# Nanobody mutations against acylphosphatase

The target is acylphosphatase from Micrococcales: MIRQRVIVHGRVQAVGFRYSALLEAKRLGVAGWIRNRSDGAVEAEIEGDESSVDAMLGWLDDGPPGADVTSISTTDLEPTGERGFRVTG

The starting nanobody, numbered sequentially along its chain, is: EVQLLESGGGLVQPGGSLRLSCAASGFPFGYFSMSWVRQAPGKGPEWVSGISNNGNKIYYADSVKGRFTISRDNSKNTLYLQMNSLRAEDTAVYYCARERKYSGPGGKTYRGQGTLVTVSS

The two are predicted to dock like this:
Amino acid sequence: MIRQRVIVHGRVQAVGFRYSALLEAKRLGVAGWIRNRSDGAVEAEIEGDESSVDAMLGWLDDGPPGADVTSISTTDLEPTGERGFRVTG
Amino acid sequence: EVQLLESGGGLVQPGGSLRLSCAASGFPFGYFSMSWVRQAPGKGPEWVSGISNNGNKIYYADSVKGRFTISRDNSKNTLYLQMNSLRAEDTAVYYCARERKYSGPGGKTYRGQGTLVTVSS
């Protein structure tokens, strides 16, 4: 189990990013949360096994159709044992 | 384990065509952007083309625009490069790559062993 904080930059708000991410996290069994930031970025924490987190990061690199992801920053966090994935803002 | 296996290279005359394939395994292919990178003898790697995870965003280097077409079939875990109007300067080893836009821990760039394309009279 690993956990990462992820900041997604680009044209990533108002394009269905958070809803699409919710669907993909559920498919992958990834726990955590996602929210829009006031600076225009999307912020998430994602937790799961290494392969599921790797796949979720791969998806976040592109986002849904209509998004234009320009860069992503990741930071390691300690796993919390969180279950489920939610949109928090 | 991430594996990428390129095929379809060969010897072709100028003006000819080749179609490269890259068989992917060991990861959920449809979640990842993919690219083709080439390396000519004695030169550094050159990015050729990229395609988003669902295929909706496609990019080409100026040197290949209008001649090369990238595509993918996520049901077959396969990436393709159709190369038309080939020129001597297209001679290179072509690599399939799983690339990333992010910095920090959690991501790796993966490339296959490559397939040689030789364009010669």
């Amino acid at each position: 189990m690993i956990r990462q904080r992820v900041i997604v930059h680009g044209r990533v708000q108002a394009v269905g990013f958070r809803y699409s991410a919710l669907l993909e996290a559920k498919r992958l069994g990834v726990a955590g949360w996602i929210r829009n930031r006031s600076d225009g970025a999307v912020e998430a924490e994602i937790e799961g096994d290494e392969s599921s987190v790797d796949a979720m990061l791969g998806w976040l690199d592109d986002g849904p159709p209509g998004a234009d992801v320009t860069s992503i920053s990741t930071t390691d966090l300690e796993p919390t044992g969180e279950r489920g994935f939610r949109v928090t803002g | 384990e991430v594996q990428l296996l390129e095929s379809g290279g060969g010897l072709v005359q100028p003006g000819g065509s080749l179609r490269l394939s890259c068989a992917a395994s060991g990861f959920p292919f449809g979640y990842f952007s993919m690219s083709w990178v080439r390396q000519a003898p004695g030169k550094g790697p050159e990015w050729v083309s990229g395609i988003s995870n669902n295929g909706n965003k496609i990019y080409y280097a100026d040197s290949v625009k209008g001649r090369f077409t990238i595509s993918r079939d996520n049901s077959k875990n396969t990436l393709y490069l159709q190369m038309n109007s080939l020129r001597a300067e297209d001679t290179a080893v072509y690599y399939c790559a799983r690339e990333r836009k992010y910095s920090g821990p959690g991501g790796k760039t993966y490339r296959g062993q490559g397939t040689l394309v030789t364009v010669s009279s």

All structures and binding effects described here are computed predictions, and none has been measured.

## Round 1: Phe32Lys

What happens when lysine replaces Phe32 in the binder's CDR1?

Phe32Lys is predicted to diminish binding sharply, so the starting design remains the parent. The phenylalanine ring lies against the target's helical residues Asp54, Ala55 and Gly58. With lysine, the complex cannot be modelled reliably. Losing the ring may cost more than a positive charge near that aspartate can repay.

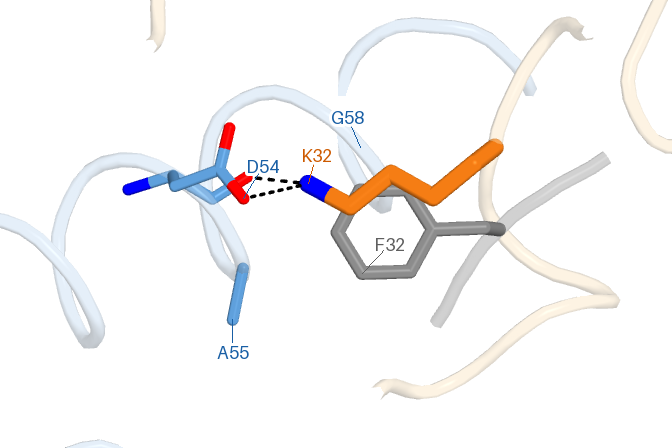
Phe32Lys is shown with the old side chain gray, the new one orange, and target Asp54, Ala55 and Gly58 blue. These views use one predicted model apiece and draw its polar contacts as dashes; some don't hold up in repeat predictions, and the text doesn't count them.

## Round 2: Asn54Asp

How does the binder fare with aspartate in place of its CDR2 Asn54?

Asn54Asp ranks far lower and is dropped. The asparagine only grazes target Pro65, which does not explain why the mutant lacks a dependable binding mode. Repulsion from the acidic target surface is one possibility.

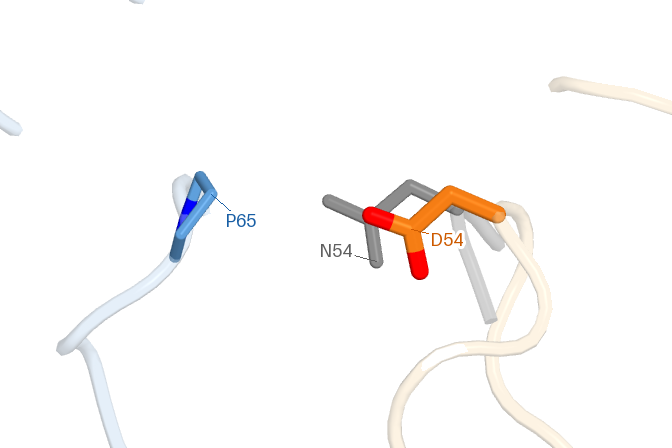
Asn54Asp is shown beside target Pro65.

## Round 3: Lys101Arg

What comes of exchanging one positive side chain for another in CDR3?

Predicted binding is reduced by Lys101Arg, and lysine stays. Lys101 forms a salt bridge with target Asp62 and hydrogen bonds to the backbone of target Asp61 and Val69. Arginine engages only Asp61, through a salt bridge and a hydrogen bond, suggesting that its broader tip fits less well.

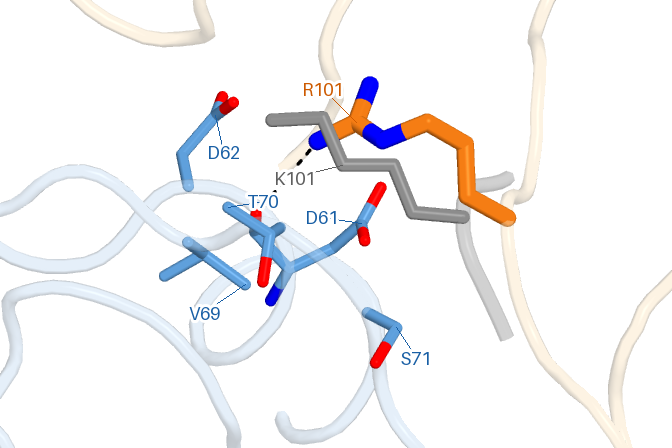
Lys101Arg appears with target Asp61, Asp62 and Val69.

## Round 4: Pro28Ile

What does isoleucine do in place of CDR1 Pro28?

Pro28Ile is predicted to boost binding greatly, and the mutant becomes the parent. Proline brushes target Ala55, while isoleucine brushes target Leu28 as well. Such light contacts hardly account for the gain, though added hydrophobic surface or a freer backbone may contribute.

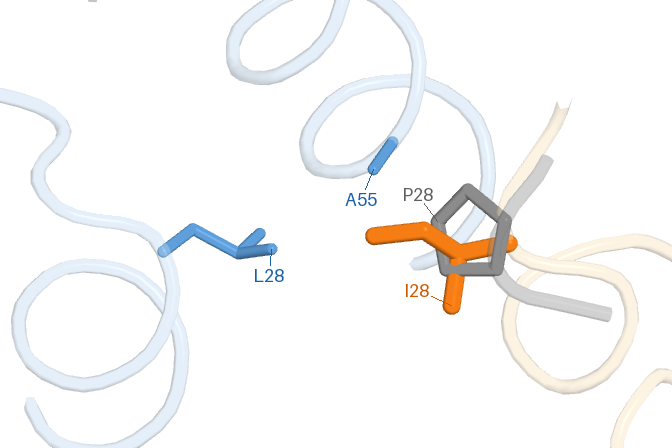
Pro28Ile is drawn with target Leu28 and Ala55.

## Round 5: Pro105Arg

How does arginine compare with proline at CDR3 position 105?

Pro105Arg ranks lower, so proline is retained. Proline rests along target strand residues Thr74, Thr75 and Asp76, its backbone hydrogen bonding to target Gln4 and Thr74. Arginine adds a salt bridge to Asp76 but gives up the Gln4 bond and the packing against both threonines, apparently a poor trade.

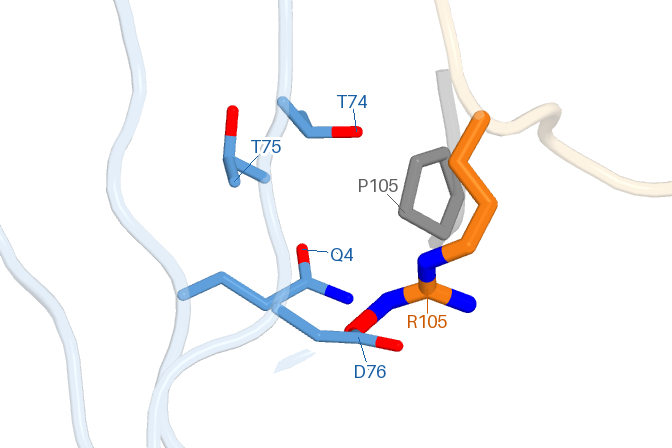
Pro105Arg is shown with target Gln4, Thr74, Thr75 and Asp76.

## Round 6: Phe32His

What follows when binder Phe32 becomes histidine?

Predicted binding is improved, and Phe32His is carried forward. The smaller, polar ring stays against target Asp54 and Gly58 but leaves Ala55, which binder Ile28 now covers. Binder Arg100 also settles against target Leu57 and Asp61, although Lys101 and Pro105 lose some contact. A polar ring may better suit the neighboring aspartate.

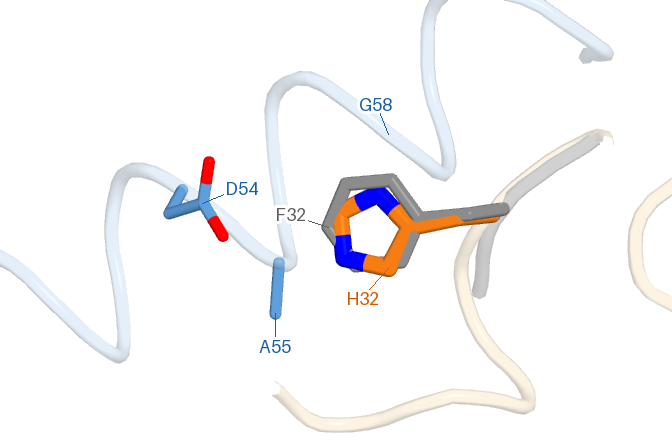
Phe32His appears beside target Asp54, Ala55 and Gly58.

## Round 7: His32Lys

Where does the design rank if that histidine becomes lysine?

His32Lys ranks far below the parent and is discarded. Histidine sits against target Asp54 and Gly58, whereas the lysine mutant cannot be placed with confidence. As in round 1, a flexible charged chain seems a poor substitute for a ring.

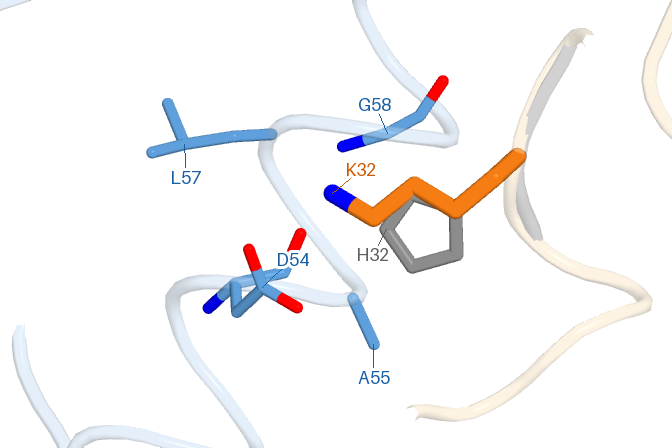
His32Lys is laid onto the parent's pose, with target Asp54, Ala55, Leu57 and Gly58.

## Round 8: Arg100Asn/Gly104His

What is the effect of these paired CDR3 mutations?

Arg100Asn/Gly104His is predicted to diminish binding severely, and neither mutation is kept. Arg100 makes a salt bridge with target Asp54 and lies against Leu57 and Asp61, while Gly104 skims target Thr74. The mutant yields no trustworthy model. Lost arginine contacts or crowding where glycine was could be responsible, but the effects cannot be separated.

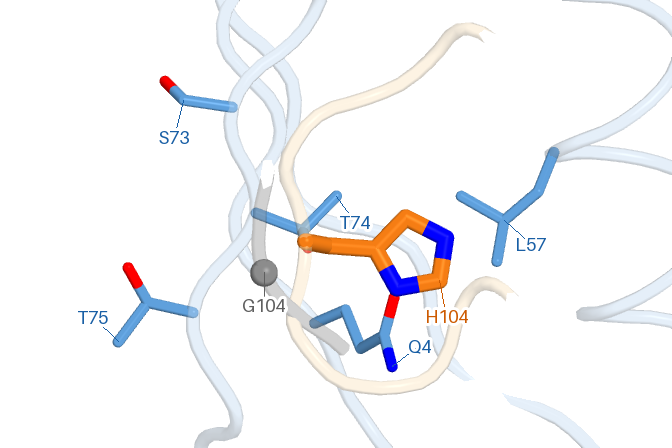
Gly104His is laid onto the parent's pose, near target Gln4, Ser73, Thr74 and Thr75.

## Round 9: Arg100Ser/Tyr102Ile

How does CDR3 respond to serine at 100 and isoleucine at 102?

Arg100Ser/Tyr102Ile ranks higher and becomes the parent. Serine gives up the salt bridge to target Asp54 and only grazes Asp61. Isoleucine keeps tyrosine's packing against target Leu57, Ile72 and Thr74, without its Asp61 contact or its hydrogen bond to the Leu57 backbone. Binder His32 gains a hydrogen bond to target Asp54. This round alone cannot assign the credit.

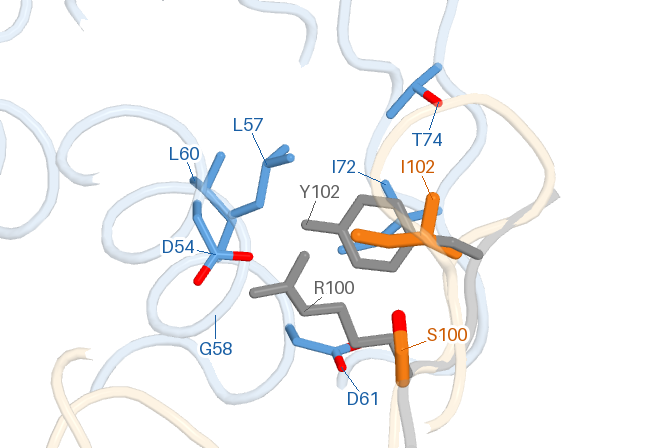
Arg100Ser/Tyr102Ile is shown with target Asp54, Leu57, Asp61, Ile72 and Thr74.

## Round 10: Ile102Tyr

What if binder position 102 alone returns to tyrosine?

With Ile102Tyr, predicted binding is reduced, so isoleucine remains. Tyrosine still meets target Leu57 and Ile72 but loses Thr74. This isolates a preference for isoleucine when binder Ser100 is present, perhaps because a compact hydrophobic group fits better between the target's helix and strand.

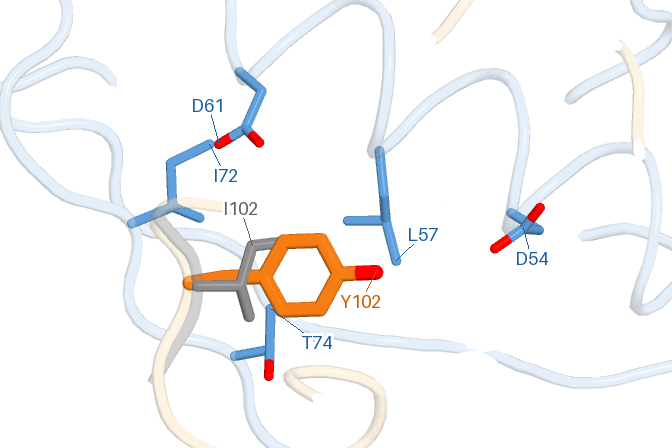
Ile102Tyr appears with target Leu57, Ile72 and Thr74.

## Round 11: His32Asn

How does asparagine perform at binder position 32?

His32Asn ranks much lower and is set aside. Histidine hydrogen bonds to target Asp54 and presses against it and Gly58, while asparagine keeps only a faint touch on Gly58. Together with the lysine results, this suggests that polarity is insufficient without a ring.

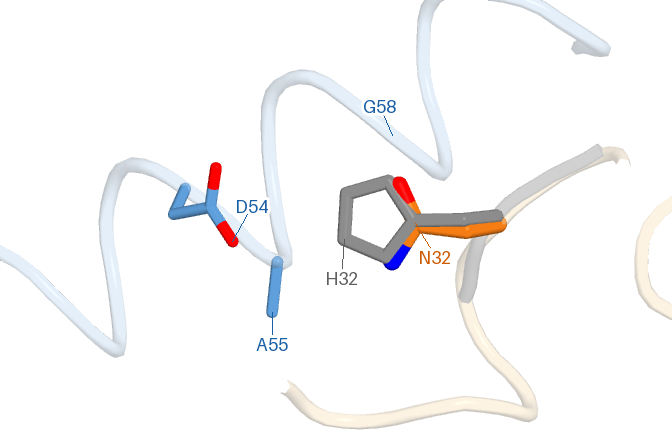
His32Asn is drawn beside target Asp54, Ala55 and Gly58.

## Round 12: Lys101Trp

What happens with tryptophan in place of binder Lys101?

Lys101Trp is predicted to diminish binding greatly, and the parent stands. Lysine spans target Asp61, Val69, Thr70 and Ile72. Tryptophan lies against target Leu57, Gly58, Asp61 and Ile72, and the nanobody shifts. CDR2 gains contacts, but binder Ile28, Tyr31 and His32 all lose some, so the bulky ring probably cannot fit the original arrangement.

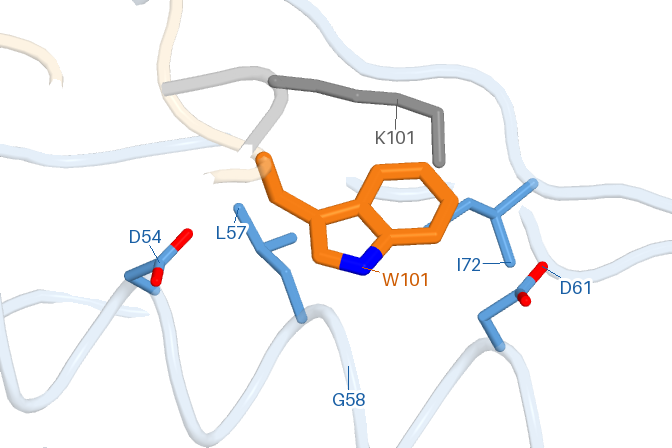
Lys101Trp is shown with the parent laid onto the new pose, beside target Leu57, Gly58, Asp61 and Ile72.

## Round 13: Ser33Thr/Asn53Ile

What results from placing these branched residues in CDR1 and CDR2?

Predicted binding is essentially unchanged by Ser33Thr/Asn53Ile, which is not adopted. Both original residues hydrogen bond to target Asp62. Threonine scarcely reaches it, while isoleucine rests against it and target Trp59. That packing, with new polar contacts from binder Lys57 and Lys101, may offset the lost bonds.

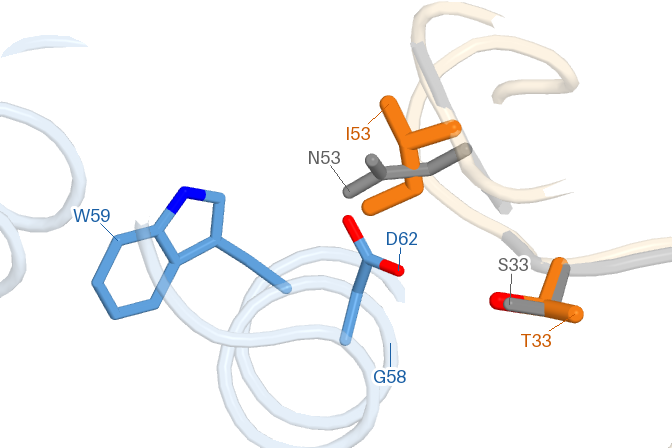
Ser33Thr/Asn53Ile appears with target Gly58, Trp59 and Asp62.

## Round 14: Ser103Gln

How does glutamine compare with serine at CDR3 position 103?

Ser103Gln ranks about level with the parent, so serine stays. Either residue pairs its backbone with that of target Ile72 and Thr74. Such strand pairing needs no particular side chain, which probably explains the tolerance. Added contacts from binder Ser100 and Lys101 to target Asp61 bring no evident benefit.

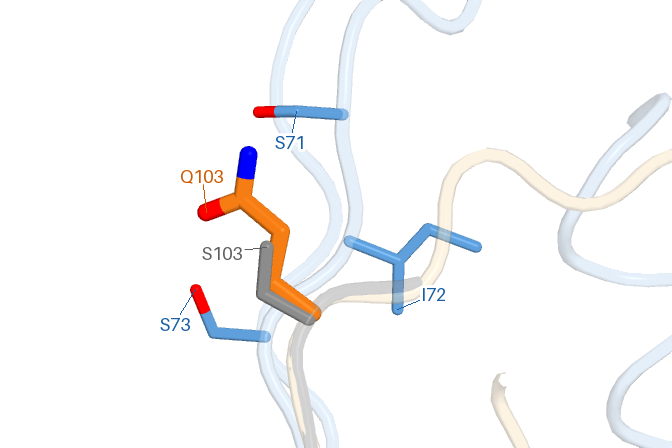
Ser103Gln is shown alongside target Ser71, Ile72 and Ser73.

## Round 15: Asn53Asp/Ile102Leu

What do aspartate in CDR2 and leucine in CDR3 do together?

Predicted binding is sharply reduced, and Asn53Asp/Ile102Leu is rejected. In the parent, Asn53 hydrogen bonds to target Asp62, and Ile102 nestles among target Leu57, Ile72 and Thr74. No reliable arrangement emerges for the mutant. Repulsion between the aspartates is plausible, but leucine's different shape could also matter.

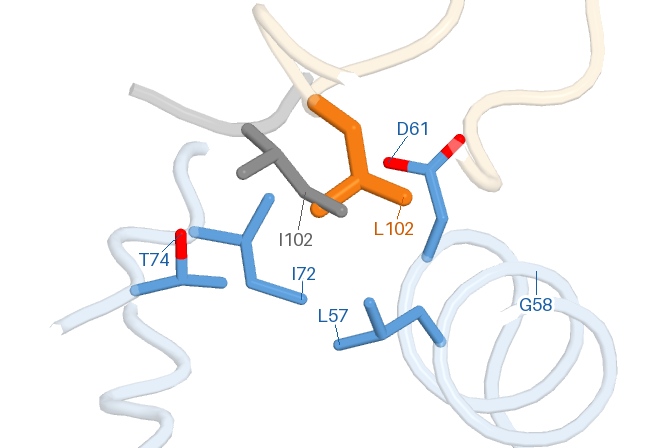
Ile102Leu is drawn with target Leu57, Ile72 and Thr74.

## Round 16: Arg98Lys/Ser100Arg

Where does a CDR3 with lysine at 98 and arginine at 100 rank?

Arg98Lys/Ser100Arg ranks far lower and is not kept. Lysine preserves Arg98's salt bridge to target Asp54. Where serine only grazes target Asp61, arginine lies against it and Leu57 and also bridges to Asp54. Binder His32 loses target Gly58, and binder Pro105 loses target Gln4. These contacts do not readily explain so large a drop, and neither mutation can be singled out.

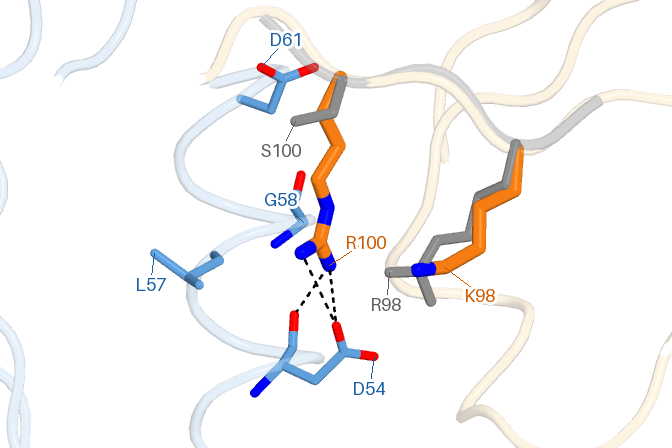
Arg98Lys/Ser100Arg appears with target Asp54, Leu57, Gly58 and Asp61.

## Round 17: Ile28Met

What is the effect of methionine at binder position 28?

Ile28Met leaves predicted binding about the same, and isoleucine is retained. Both residues touch target Ala55. Methionine also reaches target Leu28, while binder Pro105 loses its hydrogen bond to target Gln4. Either hydrophobic side chain seems adequate here.

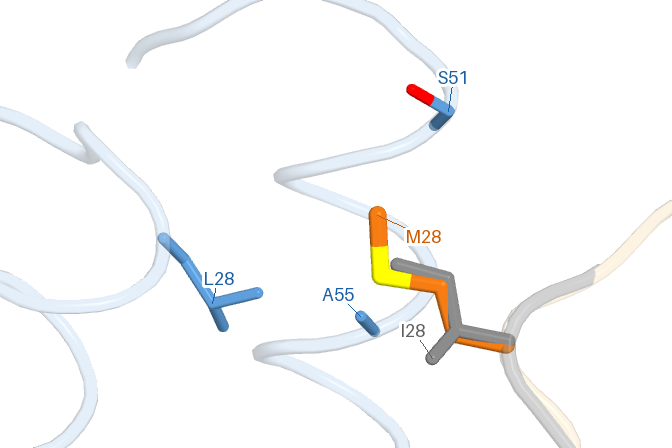
Ile28Met is shown near target Leu28, Ser51 and Ala55.

## Round 18: Tyr31Asp

How does the design fare when CDR1 Tyr31 becomes aspartate?

Tyr31Asp is predicted to diminish binding markedly, so tyrosine stays. Tyr31 hydrogen bonds to target Glu24 and covers target Leu28, Ala55 and Trp59. Aspartate keeps the Ala55 contact and the backbone bond to Trp59, and gains a salt bridge with target Arg27. Lost ring packing and a negative charge beside Glu24 probably outweigh that bridge.

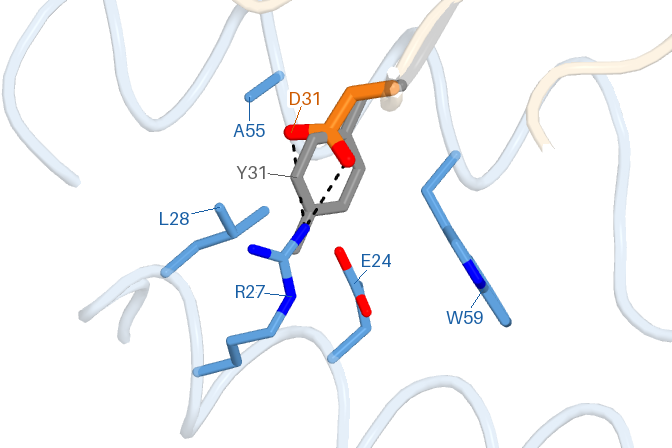
Tyr31Asp is drawn with target Glu24, Arg27, Leu28, Ala55 and Trp59.

## Round 19: Arg98Phe/Ile102His

What follows from putting aromatic rings at these CDR3 positions?

Arg98Phe/Ile102His ranks far lower, leaving the parent in place. Phenylalanine loses arginine's salt bridge to target Asp54 and finds no lasting contact. Histidine leaves isoleucine's patch of target Leu57, Ile72 and Thr74 for Ile2, Glu50 and Asp54 as the nanobody moves. Either mutation could drive the shift.

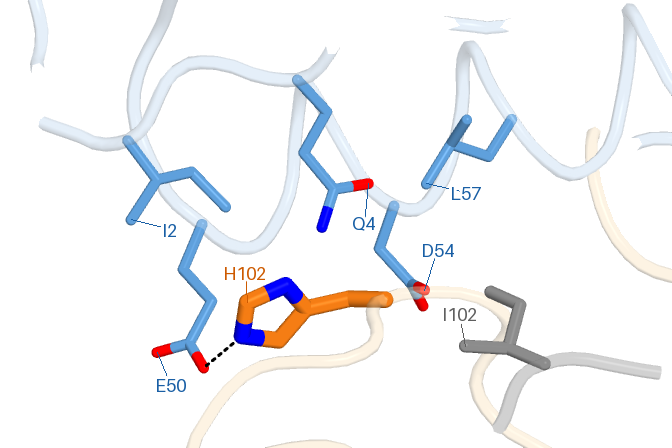
Ile102His is shown with the parent laid onto the new pose, near target Ile2, Glu50 and Asp54.

## The final design and what the target favors

The best design carries Pro28Ile/Phe32His/Arg100Ser/Tyr102Ile. It ranks far higher than the start, and its interface is predicted with confidence.

Its sequence is: EVQLLESGGGLVQPGGSLRLSCAASGFIFGYHSMSWVRQAPGKGPEWVSGISNNGNKIYYADSVKGRFTISRDNSKNTLYLQMNSLRAEDTAVYYCARESKISGPGGKTYRGQGTLVTVSS

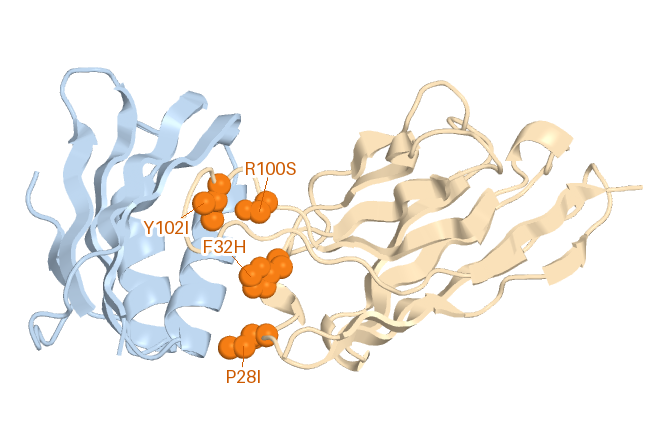
The final complex shows the target in pale blue, the binder in pale orange, and side chains that differ from the start as orange spheres.

The predictions favor a binder that covers the target's acidic helix from Asp54 to Asp62 and pairs with the neighboring strand. In CDR1, they favor hydrophobic isoleucine or methionine at 28, tyrosine at 31 for packing and hydrogen bonding, and a ring at 32, preferably histidine. Binder Ser33 and Asn53 hydrogen bond to target Asp62, although threonine and isoleucine together serve about as well.

In CDR3, the favored combination has Arg98 facing target Asp54, a small Ser100, Lys101 spanning helix and strand, and Ile102 against target Leu57 and Ile72. Position 103 works through its backbone, and Pro105 lies along the strand.

The predictions argue against lysine or asparagine at binder position 32, bulkier residues at 101, and aspartate at 31, 54 and possibly 53. Adding positive charge is no shortcut on this acidic surface, where a close fit appears to matter more than an extra salt bridge.